The target is a CYTH domain-containing protein from Bacillus.

Target sequence: MLKKEKYEIKFFLKLHRVLNEKFELNCEIIEEFDIKLKDVDETYIQFIDTNNRDMYTQGLILRNRIKREENTCELTYKKRYEIVKDDIQGALEKAKEDGFVVDKNEFNVEIDWGLTNKILNIVYKPDKQPQLSGLELPSVETLREMFFNNGPQIFFDSGKEIINHSVVYVPVFSRKFKGTFKNKEINLEIWSMAECKEPIVEISLEKFKSDEKDEANQYYNELKELLSTKVNEGWILKGKFSKTDWVMKKCK

Starting nanobody (both chains are numbered sequentially): QVQLVESGGGLVQAGGSLRLSCTASGRSVSDFTMAWFRQAPGKEREFLATVRWYGGKTYYMDSVKGRFTISRDKGKNTVYLQMDSLKPEDTAVYYCTAMVFSPYPKSYWGQGTQVTVSS

Modelled complex:
Amino acid sequence: MLKKEKYEIKFFLKLHRVLNEKFELNCEIIEEFDIKLKDVDETYIQFIDTNNRDMYTQGLILRNRIKREENTCELTYKKRYEIVKDDIQGALEKAKEDGFVVDKNEFNVEIDWGLTNKILNIVYKPDKQPQLSGLELPSVETLREMFFNNGPQIFFDSGKEIINHSVVYVPVFSRKFKGTFKNKEINLEIWSMAECKEPIVEISLEKFKSDEKDEANQYYNELKELLSTKVNEGWILKGKFSKTDWVMKKCK
Amino acid sequence: QVQLVESGGGLVQAGGSLRLSCTASGRSVSDFTMAWFRQAPGKEREFLATVRWYGGKTYYMDSVKGRFTISRDKGKNTVYLQMDSLKPEDTAVYYCTAMVFSPYPKSYWGQGTQVTVSS
Repeated sequence: MLKKEKYEIKFFLKLHRVLNEKFELNCEIIEEFDIKLKDVDETYIQFIDTNNRDMYTQGLILRNRIKREENTCELTYKKRYEIVKDDIQGALEKAKEDGFVVDKNEFNVEIDWGLTNKILNIVYKPDKQPQLSGLELPSVETLREMFFNNGPQIFFDSGKEIINHSVVYVPVFSRKFKGTFKNKEINLEIWSMAECKEPIVEISLEKFKSDEKDEANQYYNELKELLSTKVNEGWILKGKFSKTDWVMKKCK
Repeated sequence: QVQLVESGGGLVQAGGSLRLSCTASGRSVSDFTMAWFRQAPGKEREFLATVRWYGGKTYYMDSVKGRFTISRDKGKNTVYLQMDSLKPEDTAVYYCTAMVFSPYPKSYWGQGTQVTVSS
């Protein structure tokens, strides 16, 4: 039994129901979740992949996050596996077959609980990188070096070849607000890109530990019910959505 | 268009204090984050501290935390770096920067002001 997995409940929201015309959180959602507007976390997010999304199509995500106040890079390596019919063990077996040793503390296991699907994520985050010498976002050359040099070899089975053909996708501007649902912290995250006229909005609950799965299921159902019963068919954006997919397909 | 002008640099003895100023002009900086960097000869520029104009949230590098203080005066469109307990290794050109947090990242840099700390 893997006793280190964490559960993160996530729903995409209809932007016109929760944002005003300036794409700021409207009064209704602020009031509903007691949103702390002054505590916004603002980050830039860069994804690196080939133009054909060769890593993404295999479930691999390489992501750099930069909090502008701290001016440091936080790298994330992620491998995603879809959970079919709530079969978490089946997804873990696929990760094991791919060579991931999840029994040790090297990798974190995170389960995304979305509206229509659940995703098992194998996650690696190396130590924070050195401070940036400027305010410009890292170049593709810098990102290639950082990701290749700081990740486990399993993410680069063919050596440097795929990373050397990678580009950096348009940076995402993320604004993350904290709020409360019952006794749990929630995050309201707005993602914007310069080439997209409209942002995307996601609500998530703070992660539940492996021994809190029943509590997580209760919160999932209660939050889903709340969001679904708002006037005009609720606030939940229906369908299968992914923040990374939105970036990789350039808002399509 | 934002123009940033640093001032307040100079020569100071080790253990001393100095306050740098950076005045912004050209447009309002109300939606910016202001930062200080420094660059010693032959070294890469080093990030030091930030202050978010709205709300005043600050962040400091460990190397200067407790010795340096960043602040801003909204009425004067000015950001300050108060430097205390100065050491010879703090000798550098100090740069003020400004950036807006937006989907269209843009940043501005001042010309720099020299700080020299003698032993």

All structures and effects described here are computed, and none has been confirmed by experiment.

The first design makes the edits T97L and S102I in CDR3 of the starting nanobody, the initial parent. T97 rests against target L135, and the backbone of S102 hydrogen-bonds to target Y44. The variant is predicted to engage the target far less strongly than the parent. No reliable binding pose emerges. Either larger side chain may crowd the interface, but the two effects cannot be separated.

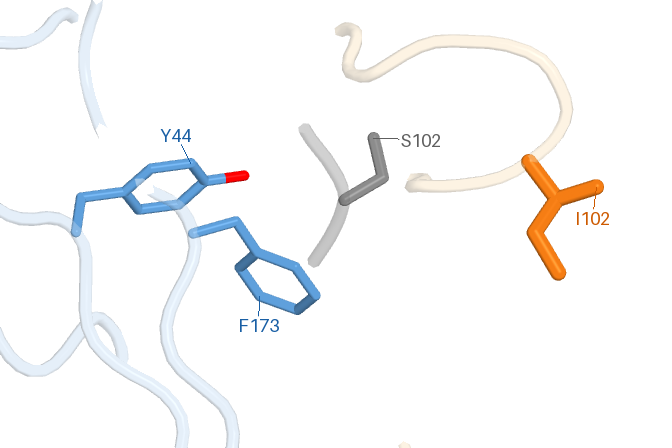
S102I near target Y44 and F173, laid onto the parent's pose, with the old side chain gray, the new one orange and target residues blue. The close-ups each come from a single predicted structure, whose polar contacts are dashed; the description keeps to bonds found in a majority of the models.

W53R replaces a CDR2 tryptophan that has no consistent target contact. The modelled complex is far tighter than the parent's. R53 forms a salt bridge with target E42, and binder T33 and R52 gain contacts with target E69, while binder R45 and S107 lose theirs with target S133 and L135, respectively. A positive charge probably suits this acidic patch. The design becomes the parent.

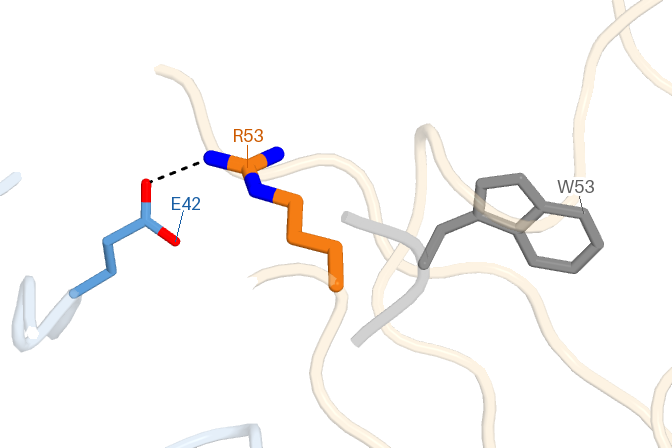
W53R with target E42.

Y59D changes a CDR2 tyrosine that lies against target E69 and E70. Its computed effect on binding is unfavorable. D59 sits close to target E70, and binder R52 gains a salt bridge to that glutamate but loses its hydrogen bond to the target V40 backbone. Repulsion between carboxylates and lost packing are likely causes. The parent is retained.

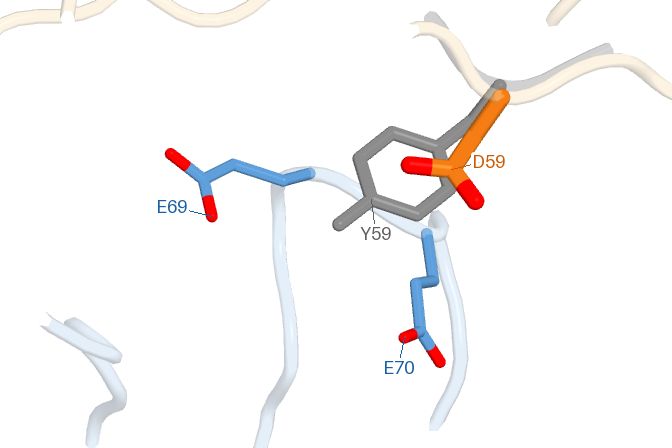
Y59D with target E69 and E70.

The next design pairs Y59M, at the same tyrosine, with F101L in CDR3, where the phenylalanine touches target E42, Y44, R68, E69 and F173. The predicted consequence for complex formation is little or no difference. M59 keeps contact with target E70, L101 keeps all its partners except Y44, and binder P103 gains contact with target S192. Uncharged aliphatic side chains seem able to replace much of the aromatic packing. Neither edit is carried forward.

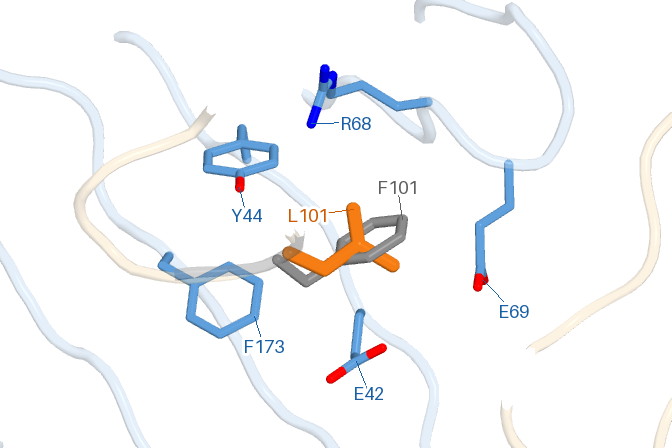
F101L with target E42, Y44, R68, E69 and F173.

T97R and F101I alter the threonine that now only grazes target L135 and the broadly packed phenylalanine. If the binder takes on both, its engagement is expected to be severely impaired. The pose moves. R97 bonds to target E136 and the G134 backbone but approaches the positive R68, while I101 lacks contact with target Y44 and R68. Binder V100 also loses its backbone hydrogen bond to target R68. Repulsion and poorer packing could both contribute, and the parent stands.

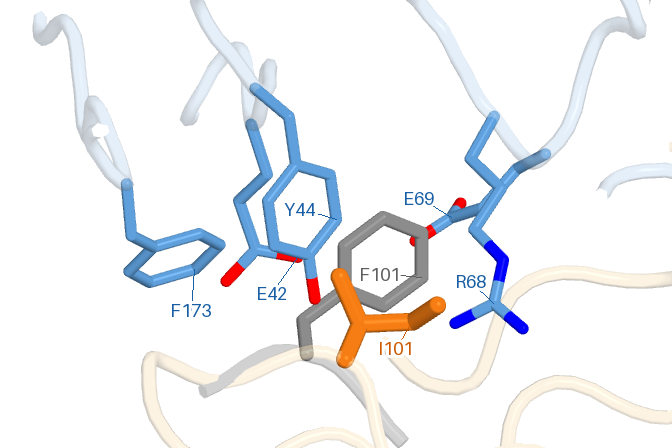
F101I with target E42, Y44, R68, E69 and F173.

P105L replaces a CDR3 proline that sits against target Y44. The model rates this as a probably neutral change. L105 keeps that contact and reaches target L137, and binder Y59 gains a hydrogen bond to target E70. However, binder T33 loses its hydrogen bond to target E69, and F101 loses contact with target R68. These changes may cancel, and the edit is not kept.

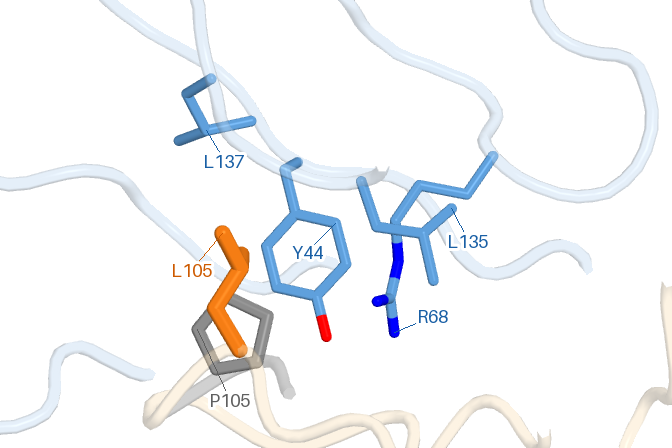
P105L with target Y44, R68, L135 and L137.

S102F is a single edit at the serine whose backbone bonds to target Y44. This variant is predicted to engage the target much more weakly than the parent, which is retained. The model finds no dependable pose. A backbone bond does not itself require serine, so the likely explanation is that a bulky ring prevents the loop from lying close to the target.

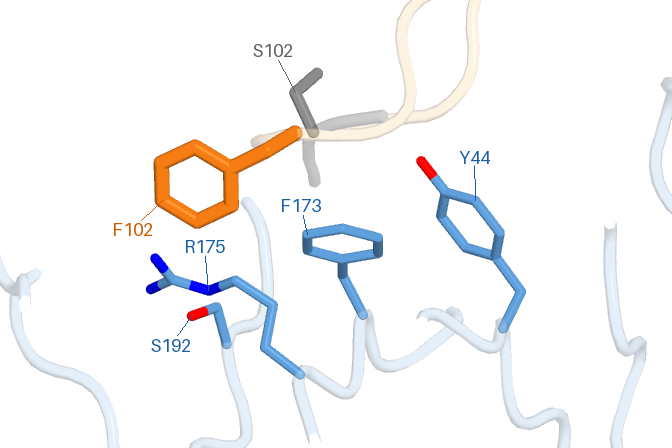
S102F with target Y44, F173, R175 and S192.

T97S removes a methyl group from the residue at the edge of target L135. The modelled complex is about as tight as the parent's. S97 has no persistent contact, and binder F37 no longer touches target G134. These contacts apparently contribute little, and the parent is unchanged.

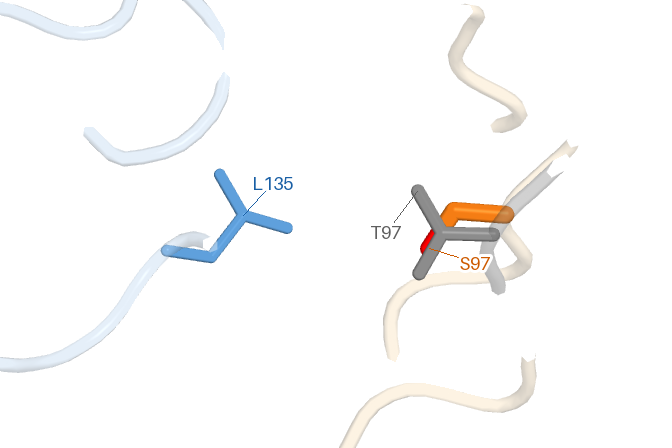
T97S with target L135.

Y104R changes a CDR3 tyrosine that packs against target A194. The computed effect on binding is favorable. R104 preserves that packing and adds a salt bridge to target E195. The added charge pair may help, although exchanging the rigid ring for a flexible chain could also matter. This design becomes the parent.

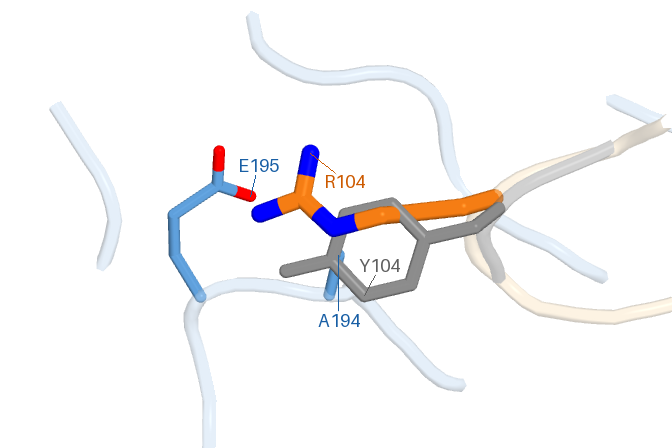
Y104R with target A194 and E195.

T33S in CDR1 is combined with G55N in CDR2. T33 touches and hydrogen-bonds to target E69, while G55 only brushes target K38. The prediction for complex formation is a gain. S33 keeps both interactions with target E69, N55 hydrogen-bonds to target D39, and binder M99 gains contact with target E69. The added polar contact is a plausible cause, but neither edit is tested alone. Both pass into the new parent.

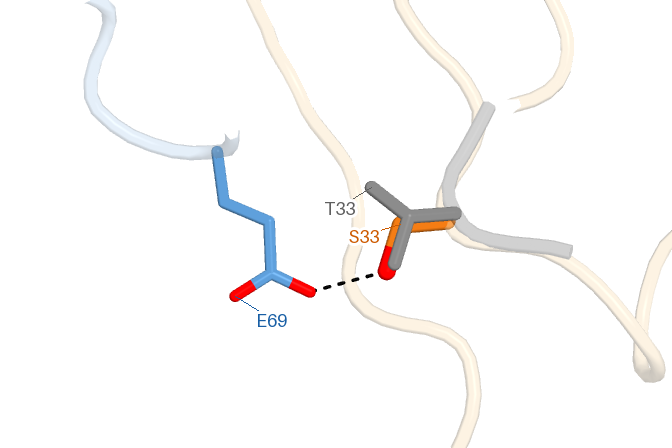
T33S with target E69.

F101Y adds a hydroxyl to the ring that contacts target E42, Y44, R68, E69 and F173, and P105E replaces the proline now packed against target Y44 and L137. With both edits, engagement is expected to be impaired. Y101 loses target E69, and E105 makes no stable contact. Binder S107 gains a hydrogen bond to target R68, but binder P103, R104 and K106 each lose a contact. Greater polarity at either position may unsettle CDR3 packing. The parent is retained.

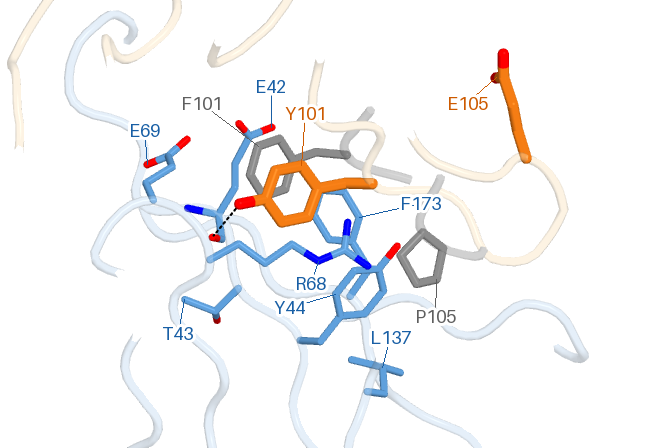
F101Y and P105E with target E42, T43, Y44, R68, E69, L137 and F173.

R52E and R53P replace both CDR2 arginines. R52 forms a salt bridge with target E69 and a hydrogen bond to the target V40 backbone, and R53 pairs with target E42. The result is probably a much worse binder, according to the model, and it cannot be placed reliably on the target. Removing both positive charges and adding a negative one likely opposes the acidic surface, while proline may distort the loop. Both arginines stay.

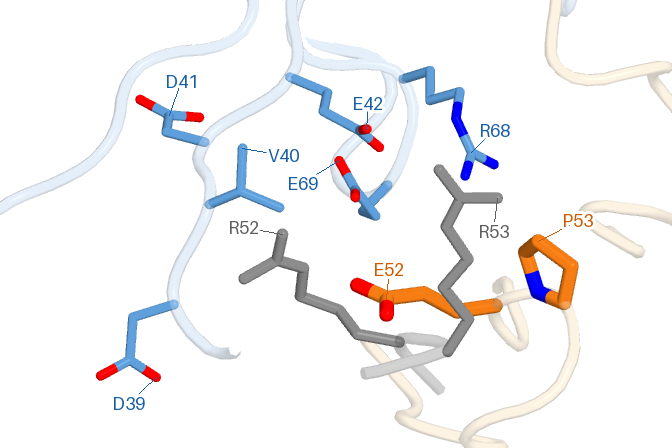
R52E and R53P with target D39, V40, D41, E42, R68 and E69.

Y59D and F101Y together alter the tyrosine on target E69 and E70 and the phenylalanine beside target Y44 and F173. The variant is predicted to engage the target far less strongly than the parent, and it has no well-defined pose. Y59D is already unfavorable alone in an earlier parent, so charge repulsion probably contributes. The share due to F101Y is unresolved, and neither edit is kept.

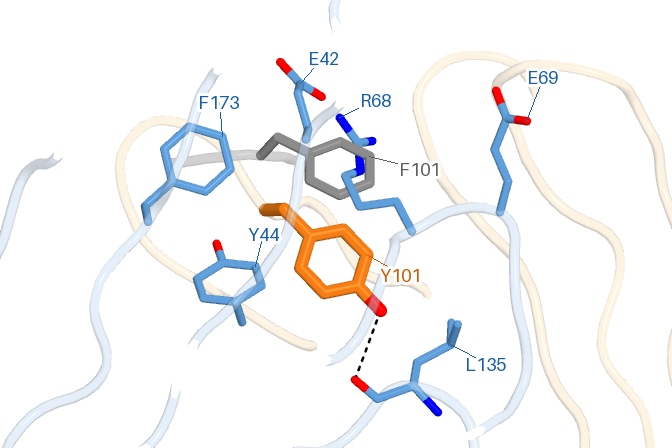
F101Y with target E42, Y44, R68, E69, L135 and F173.

Y59Q and S102R change the same tyrosine and the serine bonded through its backbone to target Y44. The modelled complex is far weaker than the parent's, and the binder finds no convincing placement. This agrees with the other large replacements at binder position 102 and suggests limited room there, although Y59Q may also contribute. The parent stands.

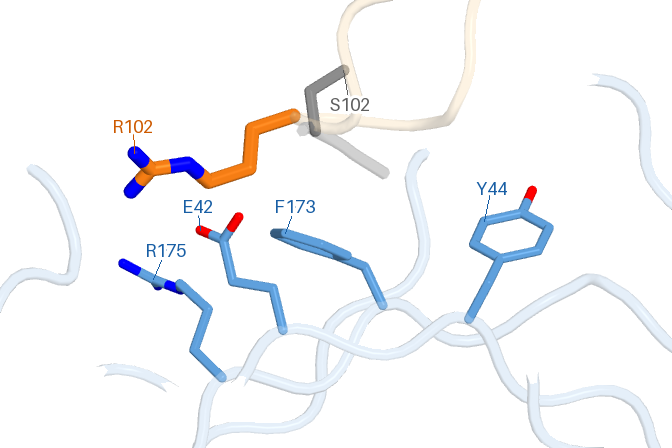
S102R with target E42, Y44, F173 and R175.

R52Y replaces only the arginine that bonds to target E69 and the V40 backbone. Its computed effect on binding is strongly unfavorable. The binder shifts, with Y52 touching target E69 and E70 and hydrogen-bonding to target N71 and the E70 backbone. Binder S33 leaves target E69 for L135. The arginine's bonds appear to anchor the pose in a way that the new neutral contacts cannot, so R52 is retained.

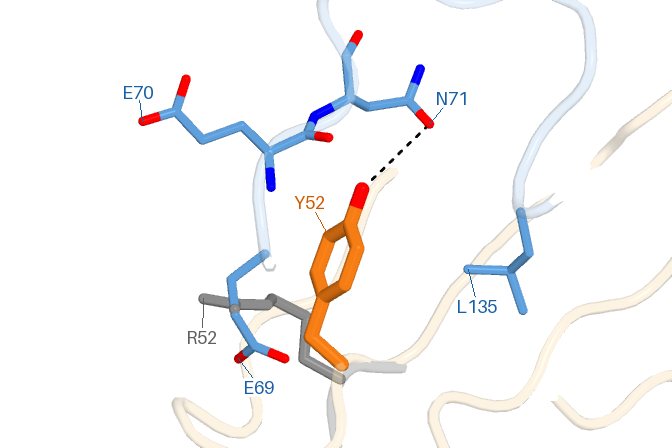
R52Y with target E69, E70, N71 and L135, with the parent laid onto the variant's pose.

P103V and R104L alter neighboring CDR3 residues. P103 touches target F173, M193 and A194, and R104 touches target A194 but shows no salt bridge in the current parent. The prediction is essentially no difference in complex formation. V103 exchanges target F173 for S192, and L104 still packs against target A194. Aliphatic packing seems sufficient here, which suggests that the charge at position 104 is dispensable. The parent is unchanged.

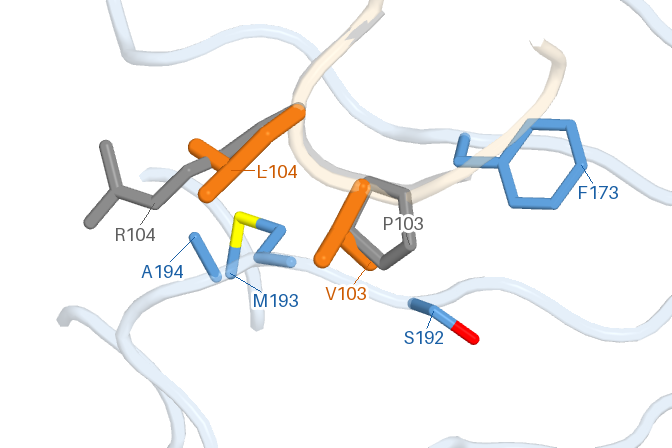
P103V and R104L with target F173, S192, M193 and A194.

T50R changes a CDR2 threonine that touches target E69 and hydrogen-bonds to its backbone. If the binder takes on this edit, its engagement is expected to be greatly impaired. R50 keeps both contacts but forms no salt bridge. Binder Y54 and S107 gain hydrogen bonds, while binder F37, Y59 and T97 lose packing contacts. Crowding is possible, but the contacts do not clearly explain so large a loss. The edit is not kept.

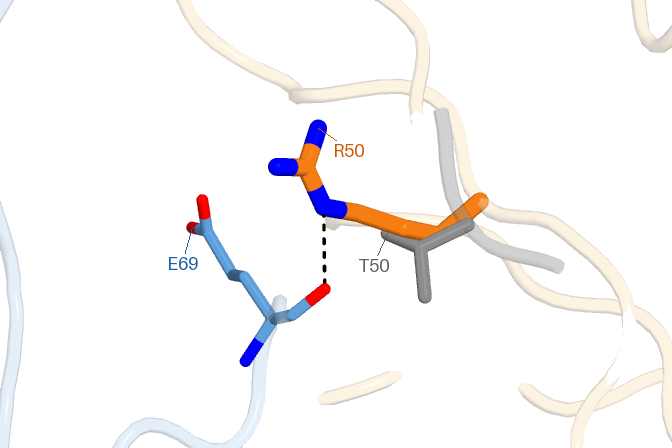
T50R with target E69.

The best design carries T33S, W53R, G55N and Y104R. It is predicted to bind far better than the starting nanobody, with a confidently modelled interface.

Final sequence: QVQLVESGGGLVQAGGSLRLSCTASGRSVSDFSMAWFRQAPGKEREFLATVRRYNGKTYYMDSVKGRFTISRDKGKNTVYLQMDSLKPEDTAVYYCTAMVFSPRPKSYWGQGTQVTVSS

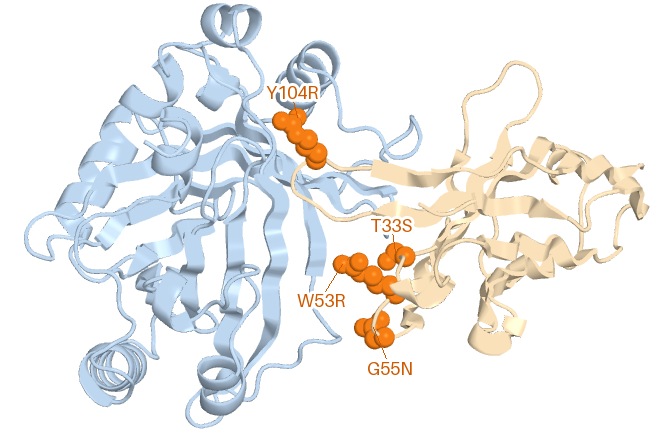
The final complex, with the target pale blue, the binder pale orange and side chains that differ from the start as orange spheres.

The predictions favor a binder that meets the target's acidic surface with well-placed positive charges, namely arginine at binder position 52 for target E69 and at 53 for target E42. Small hydroxyl-bearing residues at binder positions 33 and 50 also contact target E69, and asparagine at 55 can bond to target D39. Position 59 suits an uncharged packing residue such as tyrosine or methionine.

In CDR3, the predictions favor a hydrophobic side chain at 101 near target Y44 and F173, and a small serine at 102, whose backbone bonds to target Y44. Positions 103 to 105 tolerate aliphatic replacements against target A194, Y44 and L137, with arginine preferred over tyrosine at 104. Threonine or serine suffices at 97.

The predictions argue against an acid at 59, bulk at 102, replacement of R52, and arginine at 50 despite the nearby glutamate. Large residues at 97, tyrosine at 101 and glutamate at 105 are also suspect, although each appears only alongside another edit.